# Fitting an antibody to acyl carrier protein

How can one binding surface suit acids, bases and hydrophobic side chains at once? This mostly helical site on acyl carrier protein from Pseudomonadota mixes all three, so a charge that suits one patch may be unwelcome at the next. The binder is an antibody Fv, and numbering runs sequentially along each chain. No affinity measurements support what follows; structures and outcomes alike are predictions.

Target sequence: MSESTLETIREIMIDVFDLDDDFELTADTSADDIDEWDSLSHIRLVVAVERQFGIKFKNSEIEGLKNVGELVSVIDGKLG

Starting design: VH: EVQLQQSGTVLARPGTSVKMSCKASGYTETIYLMHWVKQRPGQGLEWIGSINLRNGETNYKQKFKGKAKLTAVTSASTAYMEVNSLTNEDSAVYYCTRVKPVSGRDYWGQGTLVTVSA VL: DIQMTQTTSSLSASLGDRVTIGCRASQDILNILNWYQQKPDGAVRLLIYYGSKLQSGVPSRFSGSGSGTHFSLTISNLEQEDIGTYFCHQDKSDLLTFGSGTKLEIK

Folding the sequences together gives this model.
Amino acid sequence: MSESTLETIREIMIDVFDLDDDFELTADTSADDIDEWDSLSHIRLVVAVERQFGIKFKNSEIEGLKNVGELVSVIDGKLG
Amino acid sequence: EVQLQQSGTVLARPGTSVKMSCKASGYTETIYLMHWVKQRPGQGLEWIGSINLRNGETNYKQKFKGKAKLTAVTSASTAYMEVNSLTNEDSAVYYCTRVKPVSGRDYWGQGTLVTVSA
Amino acid sequence: DIQMTQTTSSLSASLGDRVTIGCRASQDILNILNWYQQKPDGAVRLLIYYGSKLQSGVPSRFSGSGSGTHFSLTISNLEQEDIGTYFCHQDKSDLLTFGSGTKLEIK
């Protein structure tokens, strides 16, 4: 799991969810930990990540993700 | 510091092709998508397409399919655009850009002026 | 394609004025809207991203507002250096689109 990918995801989430600049993100963080993370903002997060990294997610790749760590792993796999 | 350096001004005749370049420096892995934008004199910005610098995958606005061809040399962090069958309508400034992702900042090349005249 | 509309093509204002430039999207863009300034020499820079967030290094007299399909850029206390053309831009779809631009001139 890439630390630079996690930090980039943190910056994206701060912007998408309008969180404080000092928000701490760990691989164990899930949607339940963030009130601002709902079905609409989830779509915004996915779009932002796709644009940031130049990747496209399949629904099967993002459905059932338990936490940010799994998201980072999918991203890193697509980046090679 | 990230910079996008574009190739110089082109004077071309109708019916020919031009290939222009955009070299990224200061990054290797954080610029995955490079976009190309056209601006005719006195007019707005028109998106042409994008290329993924990591895998070469392209995406084009419909009107530019077959007219513009985007390629890249990943090891040199350089994107290229070739515009074929030039007409006066192709006279424009062409920008390469990493438009703003949600995190980070935008970067724009200085533009390549292409003038097509008989 | 998502159409971006700026109905005002040019605007003339005085130093110190407050001006507002509008932009409409043909469908919901989830606030993935940027405002760019193009200086007369052709240089382009980002001012506002995600509808309302100020890019680092941009003066606070620039602000963005709106959501969904209606967005505005406001410049308060207009300065000479603010002359140029202002473009809205959506990055929600793979097919990026820009508004036609609003040229700002200082009387």

Each new design is made from the working design, the best so far, and compared with it.

## Heavy-chain Arg54Lys and light-chain Tyr49Phe

Heavy-chain Arg54 grazes target Ile55, Lys78 and Leu79, while light-chain Tyr49, in the framework, just reaches target Asp15. What do conservative swaps at these margins do?

The design ranks about the same and is set aside. Lys54 brushes only Leu79, Phe49 rests against Asp15, and light-chain Leu30 stops packing against target Arg44. Keeping the charge and the ring probably leaves the chemistry little changed.

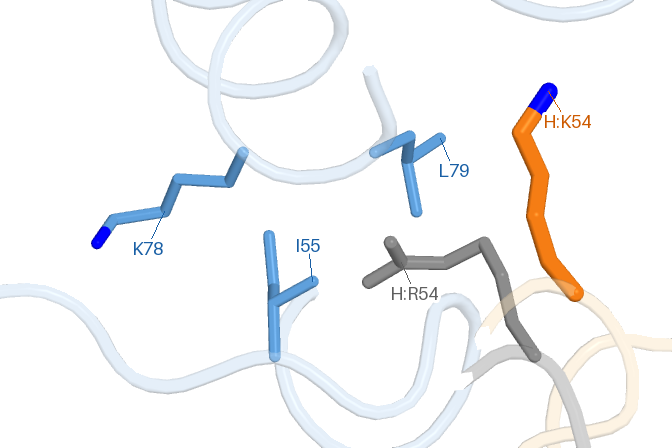
Heavy-chain Arg54Lys, with the old side chain gray, the new one orange, and target Ile55, Lys78 and Leu79 blue. Throughout, dashed lines are the polar contacts of just the one model drawn; only those that persist from model to model count as bonds in the text.

## Heavy-chain Arg54Phe and light-chain Leu30Glu

Light-chain Leu30, in CDR-L1, lies against target Arg44 and hydrogen-bonds to it through the backbone. What happens if it becomes an acid while the peripheral heavy-chain Arg54 turns aromatic?

This design ranks far worse, and no reliable pose emerges. Glutamate could in principle pair with arginine, but losing leucine's nonpolar surface may cost more. Phe54 could also be responsible.

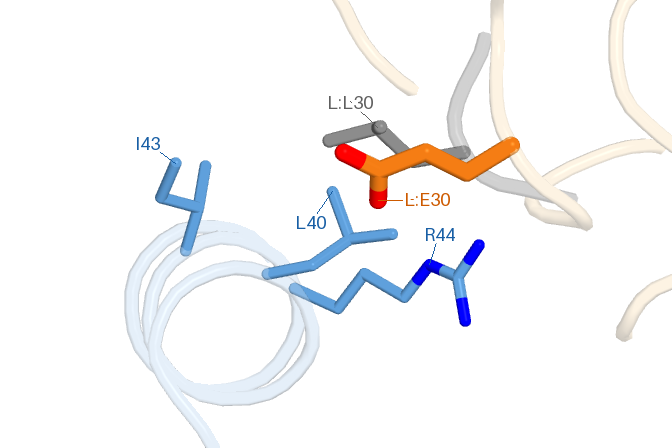
Light-chain Leu30Glu, overlaid on the earlier pose beside target Leu40, Ile43 and Arg44.

## Heavy-chain Val102Thr and light-chain Ser93Gln

Heavy-chain Val102, in CDR-H3, nestles against target Ile12, Asp15 and Ala48. Light-chain Ser93, in CDR-L3, makes a backbone hydrogen bond to target Arg51. How do a hydroxyl at the first position and a longer amide at the second fare?

The pair ranks worse, with the binding geometry left uncertain. Threonine has nearly valine's shape but may bury a polar group on a largely hydrophobic patch, though its effect cannot be separated from that of Gln93.

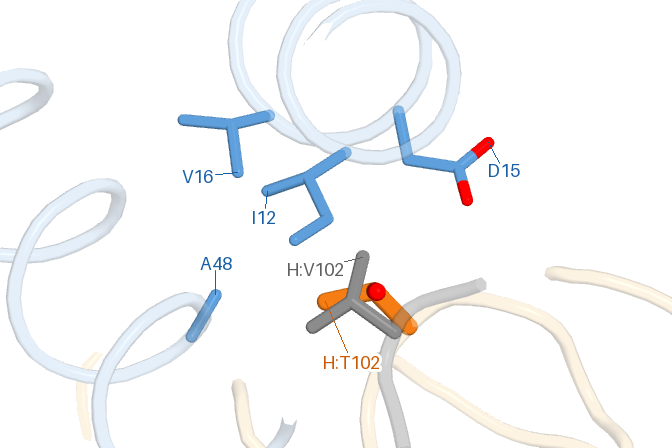
Heavy-chain Val102Thr among target Ile12, Asp15, Val16 and Ala48.

## Heavy-chain Arg54Phe and light-chain Leu30Trp

Phenylalanine again replaces the lightly engaged heavy-chain Arg54. What if light-chain Leu30, against target Arg44, becomes tryptophan this time?

The result ranks worse and cannot be placed confidently on the target. The drop is smaller than with Glu30, suggesting that bulk is less harmful here than negative charge. Both designs contain Phe54, whose own cost remains unknown.

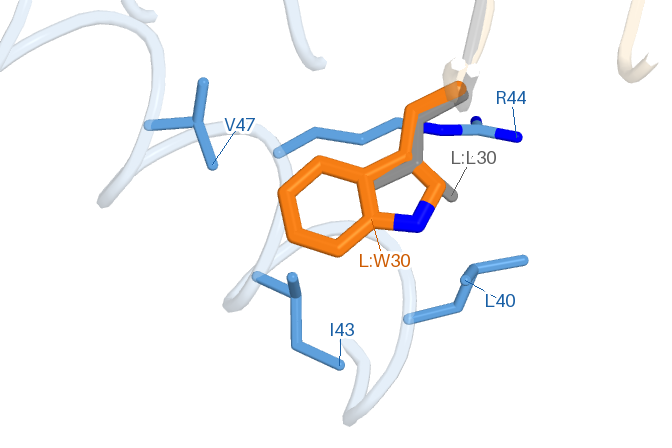
Light-chain Leu30Trp, overlaid on the earlier pose near target Leu40, Ile43, Arg44 and Val47.

## Heavy-chain Leu33Ile and Arg54Gly

Heavy-chain Leu33, in CDR-H1, covers target Gly54, while heavy-chain Arg54, in CDR-H2, skims the site's edge. Does it matter if the first changes its branching and the second loses its side chain?

The ranking hardly moves, so the working design stays. Ile33 still covers the target glycine, and heavy-chain Gly54 makes no lasting contact. Elsewhere, gains such as a salt bridge from heavy-chain Arg105 to target Glu11 may offset lost backbone hydrogen bonds to target Arg44 and Arg51. The Arg54 side chain appears dispensable here.

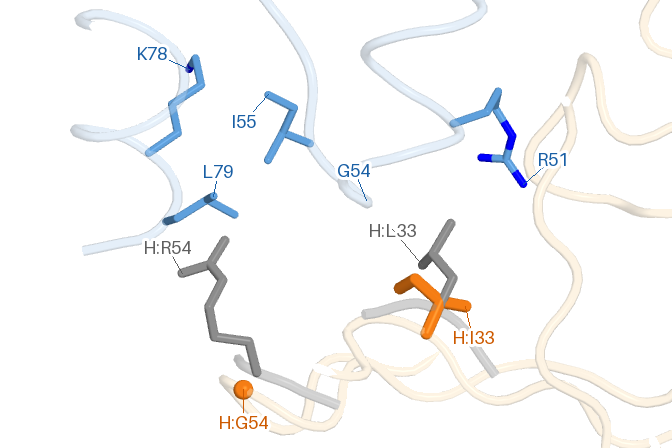
Heavy-chain Leu33Ile and Arg54Gly with target Arg51, Gly54, Ile55, Lys78 and Leu79.

## Light-chain Tyr49Phe

Light-chain Tyr49 makes only glancing contact with target Asp15. What does removing its hydroxyl do when nothing else changes?

The design ranks roughly level and is not kept. Phe49 again settles against Asp15, and light-chain Leu30 again loses its packing with target Arg44. The hydroxyl seems to contribute little.

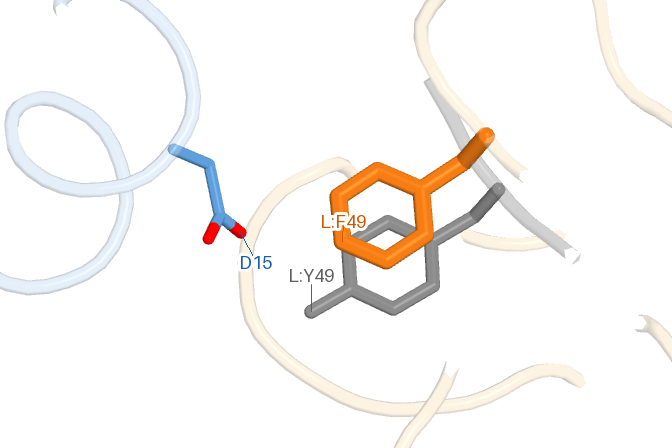
Light-chain Tyr49Phe beside target Asp15.

## Heavy-chain Tyr32Met and light-chain Lys92Phe

Heavy-chain Tyr32, in CDR-H1, leans on target Phe53 and Leu79. Light-chain Lys92 holds target Arg51 by a backbone hydrogen bond. What comes of making both more hydrophobic?

The rank is essentially unchanged, and neither swap is adopted. Met32 meets the same partners, suggesting that a flexible nonpolar chain can stand in for the ring. Phe92 preserves the backbone bond, which needs no lysine side chain.

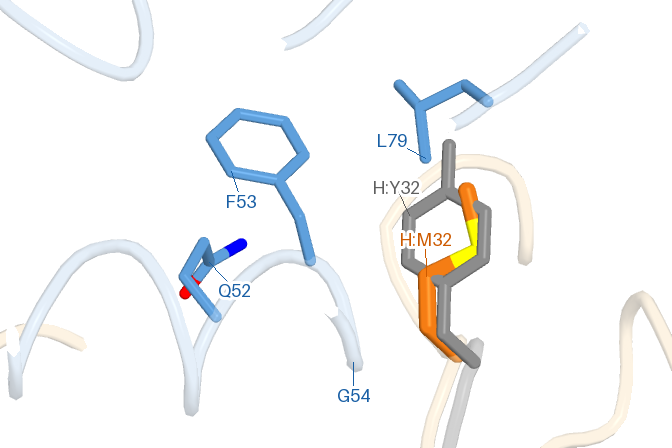
Heavy-chain Tyr32Met near target Gln52, Phe53, Gly54 and Leu79.

## Light-chain Lys92Gln and Ser93Glu

Both light-chain residues make backbone hydrogen bonds to target Arg51. What follows from removing a positive charge and adding a negative one beside that arginine?

The design ranks worse and yields no dependable pose, so contacts cannot explain the result. Perhaps the swaps disturb the loop that presents those backbone groups. Both designs replacing Ser93 with something larger lose ground, although neither isolates that change.

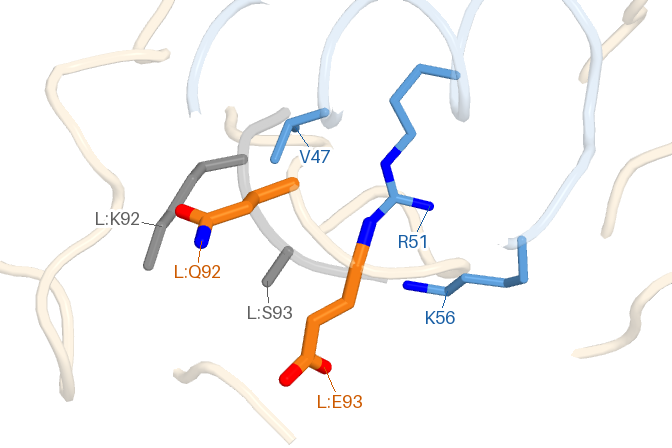
Light-chain Lys92Gln and Ser93Glu with target Val47, Arg51 and Lys56.

## Heavy-chain Pro101Val and light-chain Lys92Phe

Heavy-chain Pro101, in CDR-H3, sits against target Gln52, and light-chain Lys92 has its backbone bond to target Arg51. How does valine in the first spot combine with phenylalanine in the second?

The combination ranks better and becomes the working design. Val101 packs against both Arg51 and Gln52, while Phe92 keeps the backbone bond and adds contact with target Val47. Broader nonpolar contact is a likely reason. Phe92 brings no gain alongside heavy-chain Met32, which hints at a role for Val101 without proving one.

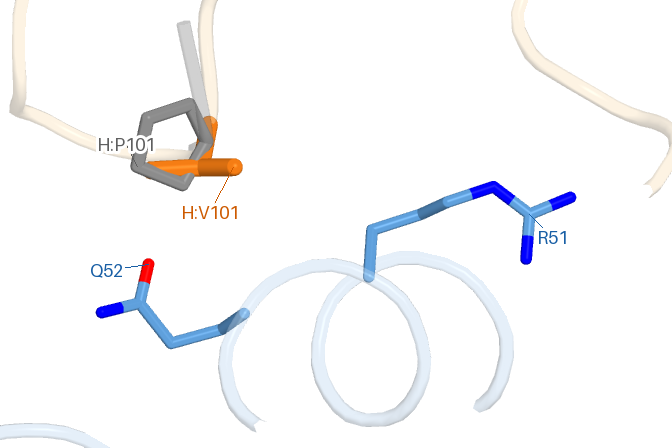
Heavy-chain Pro101Val beside target Arg51 and Gln52.

## Light-chain Asn31Asp and Asp91Ser

Light-chain Asn31 scarcely reaches target Arg44. Light-chain Asp91 engages target Arg51 through packing, a backbone hydrogen bond and a salt bridge. What is the effect of moving the negative charge from CDR-L3 to CDR-L1?

This design ranks better, and both swaps carry forward. Asp31 forms a salt bridge with Arg44, while Ser91 only brushes Arg51. Heavy-chain Asn52, Asn55 and Gly104 gain hydrogen bonds to target Phe53, Lys78 and Glu11, respectively. Together these gains apparently outweigh the contacts surrendered at Arg51.

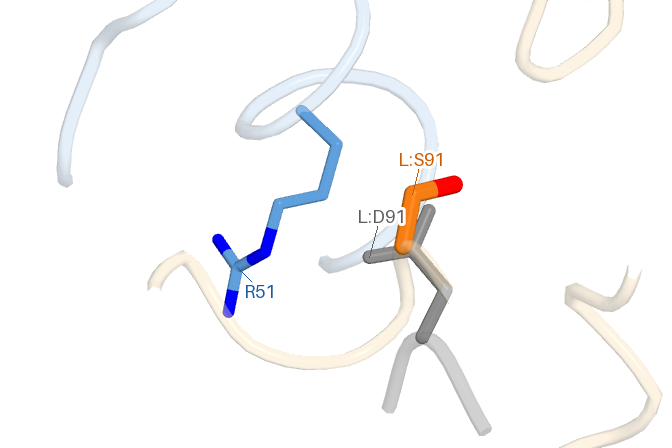
Light-chain Asp91Ser next to target Arg51.

## Heavy-chain Lys100Gly and light-chain Asp94Ser

Heavy-chain Lys100 lightly touches target Gln52. In the working design, light-chain Asp94 lies against target Lys56 and forms a salt bridge with it. What if both give way to small, neutral residues?

The pair ranks better and is kept. Gly100 still grazes Gln52, and Ser94 packs against target Arg51 instead of Lys56. Heavy-chain Val102 gains packing with target Ala48, as does light-chain Tyr50 with target Asp15, although CDR-H3 loses hydrogen bonds to target Glu11 and Gln52. Smaller residues may let the loops settle differently, but neither swap can claim the gain alone.

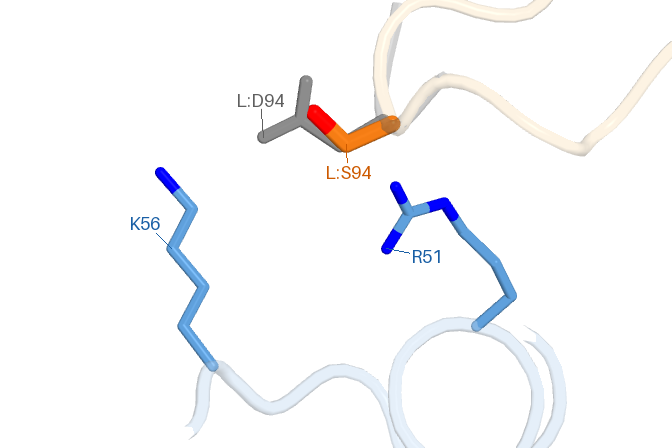
Light-chain Asp94Ser with target Arg51 and Lys56.

## Heavy-chain Val101Pro and light-chain Ser94Asp

Heavy-chain Val101 now contacts target Ala48 and Arg51 and makes a backbone hydrogen bond to target Gln52. Light-chain Ser94 rests on Arg51. How does restoring both starting residues play out?

It ranks worse, so Val101 and Ser94 remain. Asp94 recovers its salt bridge with target Lys56, while Pro101 keeps the packing but loses the hydrogen bond. Proline lacks a backbone NH and restricts loop shape, either of which could explain that loss, though Asp94 may share the cost.

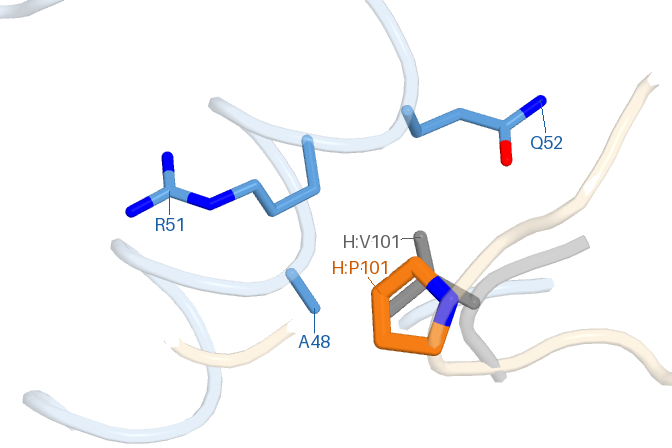
Heavy-chain Val101Pro near target Ala48, Arg51 and Gln52.

## Heavy-chain Val102Pro

Heavy-chain Val102 fits against target Ile12, Asp15, Val16 and Ala48. What does proline, similar in size and also nonpolar, do here?

This single swap ranks worse and is dropped. Pro102 retains only the packing with Ala48, and neighbouring Val101 stops packing against target Arg51. Heavy-chain Glu29 also comes near the like-charged target Glu11. The ring probably cannot fill the patch as valine's branches do, and it may reshape the loop.

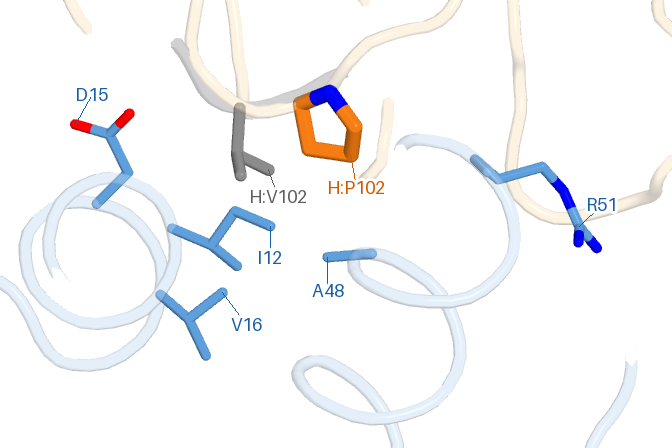
Heavy-chain Val102Pro among target Ile12, Asp15, Val16, Ala48 and Arg51.

## Light-chain Asp31Thr

Light-chain Asp31 forms a salt bridge with target Arg44. How does a small, polar but uncharged replacement compare?

Threonine ranks worse, and aspartate stays. Thr31 makes only faint contact with Arg44. With no other swap involved, this is good evidence that the charge pair supports predicted binding.

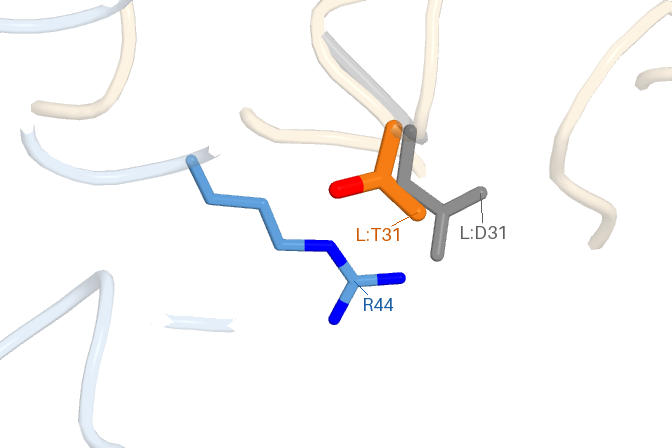
Light-chain Asp31Thr beside target Arg44.

## Heavy-chain Glu57Gln

Heavy-chain Glu57, in CDR-H2, has no persistent contact with the target. What happens when its acid becomes an amide?

The design ranks better and takes over as the working design. Gln57 just reaches target Gly54. Light-chain Lys53 gains a hydrogen bond to the backbone of target Asp15, while heavy-chain Val102 loses its packing with that residue. These small shifts do not clearly explain the gain, but removing a negative charge may ease repulsion from a target that is acidic overall.

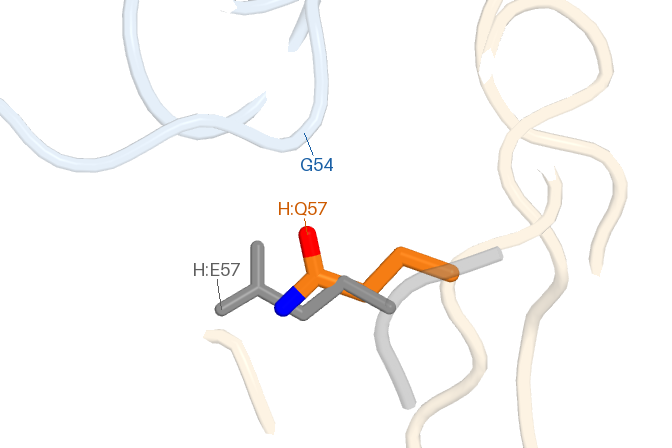
Heavy-chain Glu57Gln near target Gly54.

## The resulting design

The Gln57 design is the best overall and ranks far better than the start, with a confidently predicted interface. It carries heavy-chain Glu57Gln, Lys100Gly and Pro101Val, plus light-chain Asn31Asp, Asp91Ser, Lys92Phe and Asp94Ser.

Final sequence: VH: EVQLQQSGTVLARPGTSVKMSCKASGYTETIYLMHWVKQRPGQGLEWIGSINLRNGQTNYKQKFKGKAKLTAVTSASTAYMEVNSLTNEDSAVYYCTRVGVVSGRDYWGQGTLVTVSA VL: DIQMTQTTSSLSASLGDRVTIGCRASQDILDILNWYQQKPDGAVRLLIYYGSKLQSGVPSRFSGSGSGTHFSLTISNLEQEDIGTYFCHQSFSSLLTFGSGTKLEIK

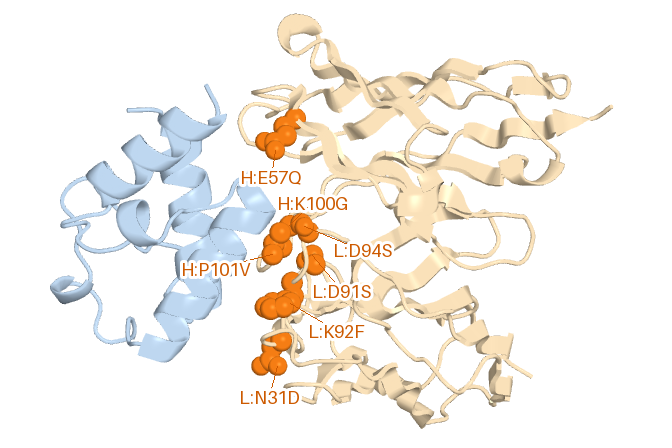
The whole final complex, with the target pale blue, the binder pale orange and side chains that differ from the start as orange spheres.

## What this target wants from a binder

The predictions favor compact, branched nonpolar side chains in CDR-H3. Heavy-chain Val102 covers target Ile12, Val16 and Ala48, while heavy-chain Val101 lies along target Ala48, Arg51 and Gln52 and adds a backbone hydrogen bond. Larger hydrophobic groups flank them, with heavy-chain Tyr32 on target Phe53 and Leu79, where methionine also serves, and light-chain Phe92 on target Val47.

Charge is favored selectively. The best-supported pair joins light-chain Asp31 to target Arg44. The final model also pairs light-chain Lys53 with target Asp15 and Asp18, and heavy-chain Arg105 with target Glu11. Neutral residues are preferred at heavy-chain 57 and, within paired swaps, at heavy-chain 100 and light-chain 91 and 94.

The predictions argue against proline at heavy-chain 102 and against losing the acid at light-chain 31. Less certainly, because the swaps come in pairs, they disfavor heavy-chain Phe54, Pro101 and Thr102, and the tested replacements of light-chain Leu30 and Ser93. A nearby target arginine is not enough reason to add an acid.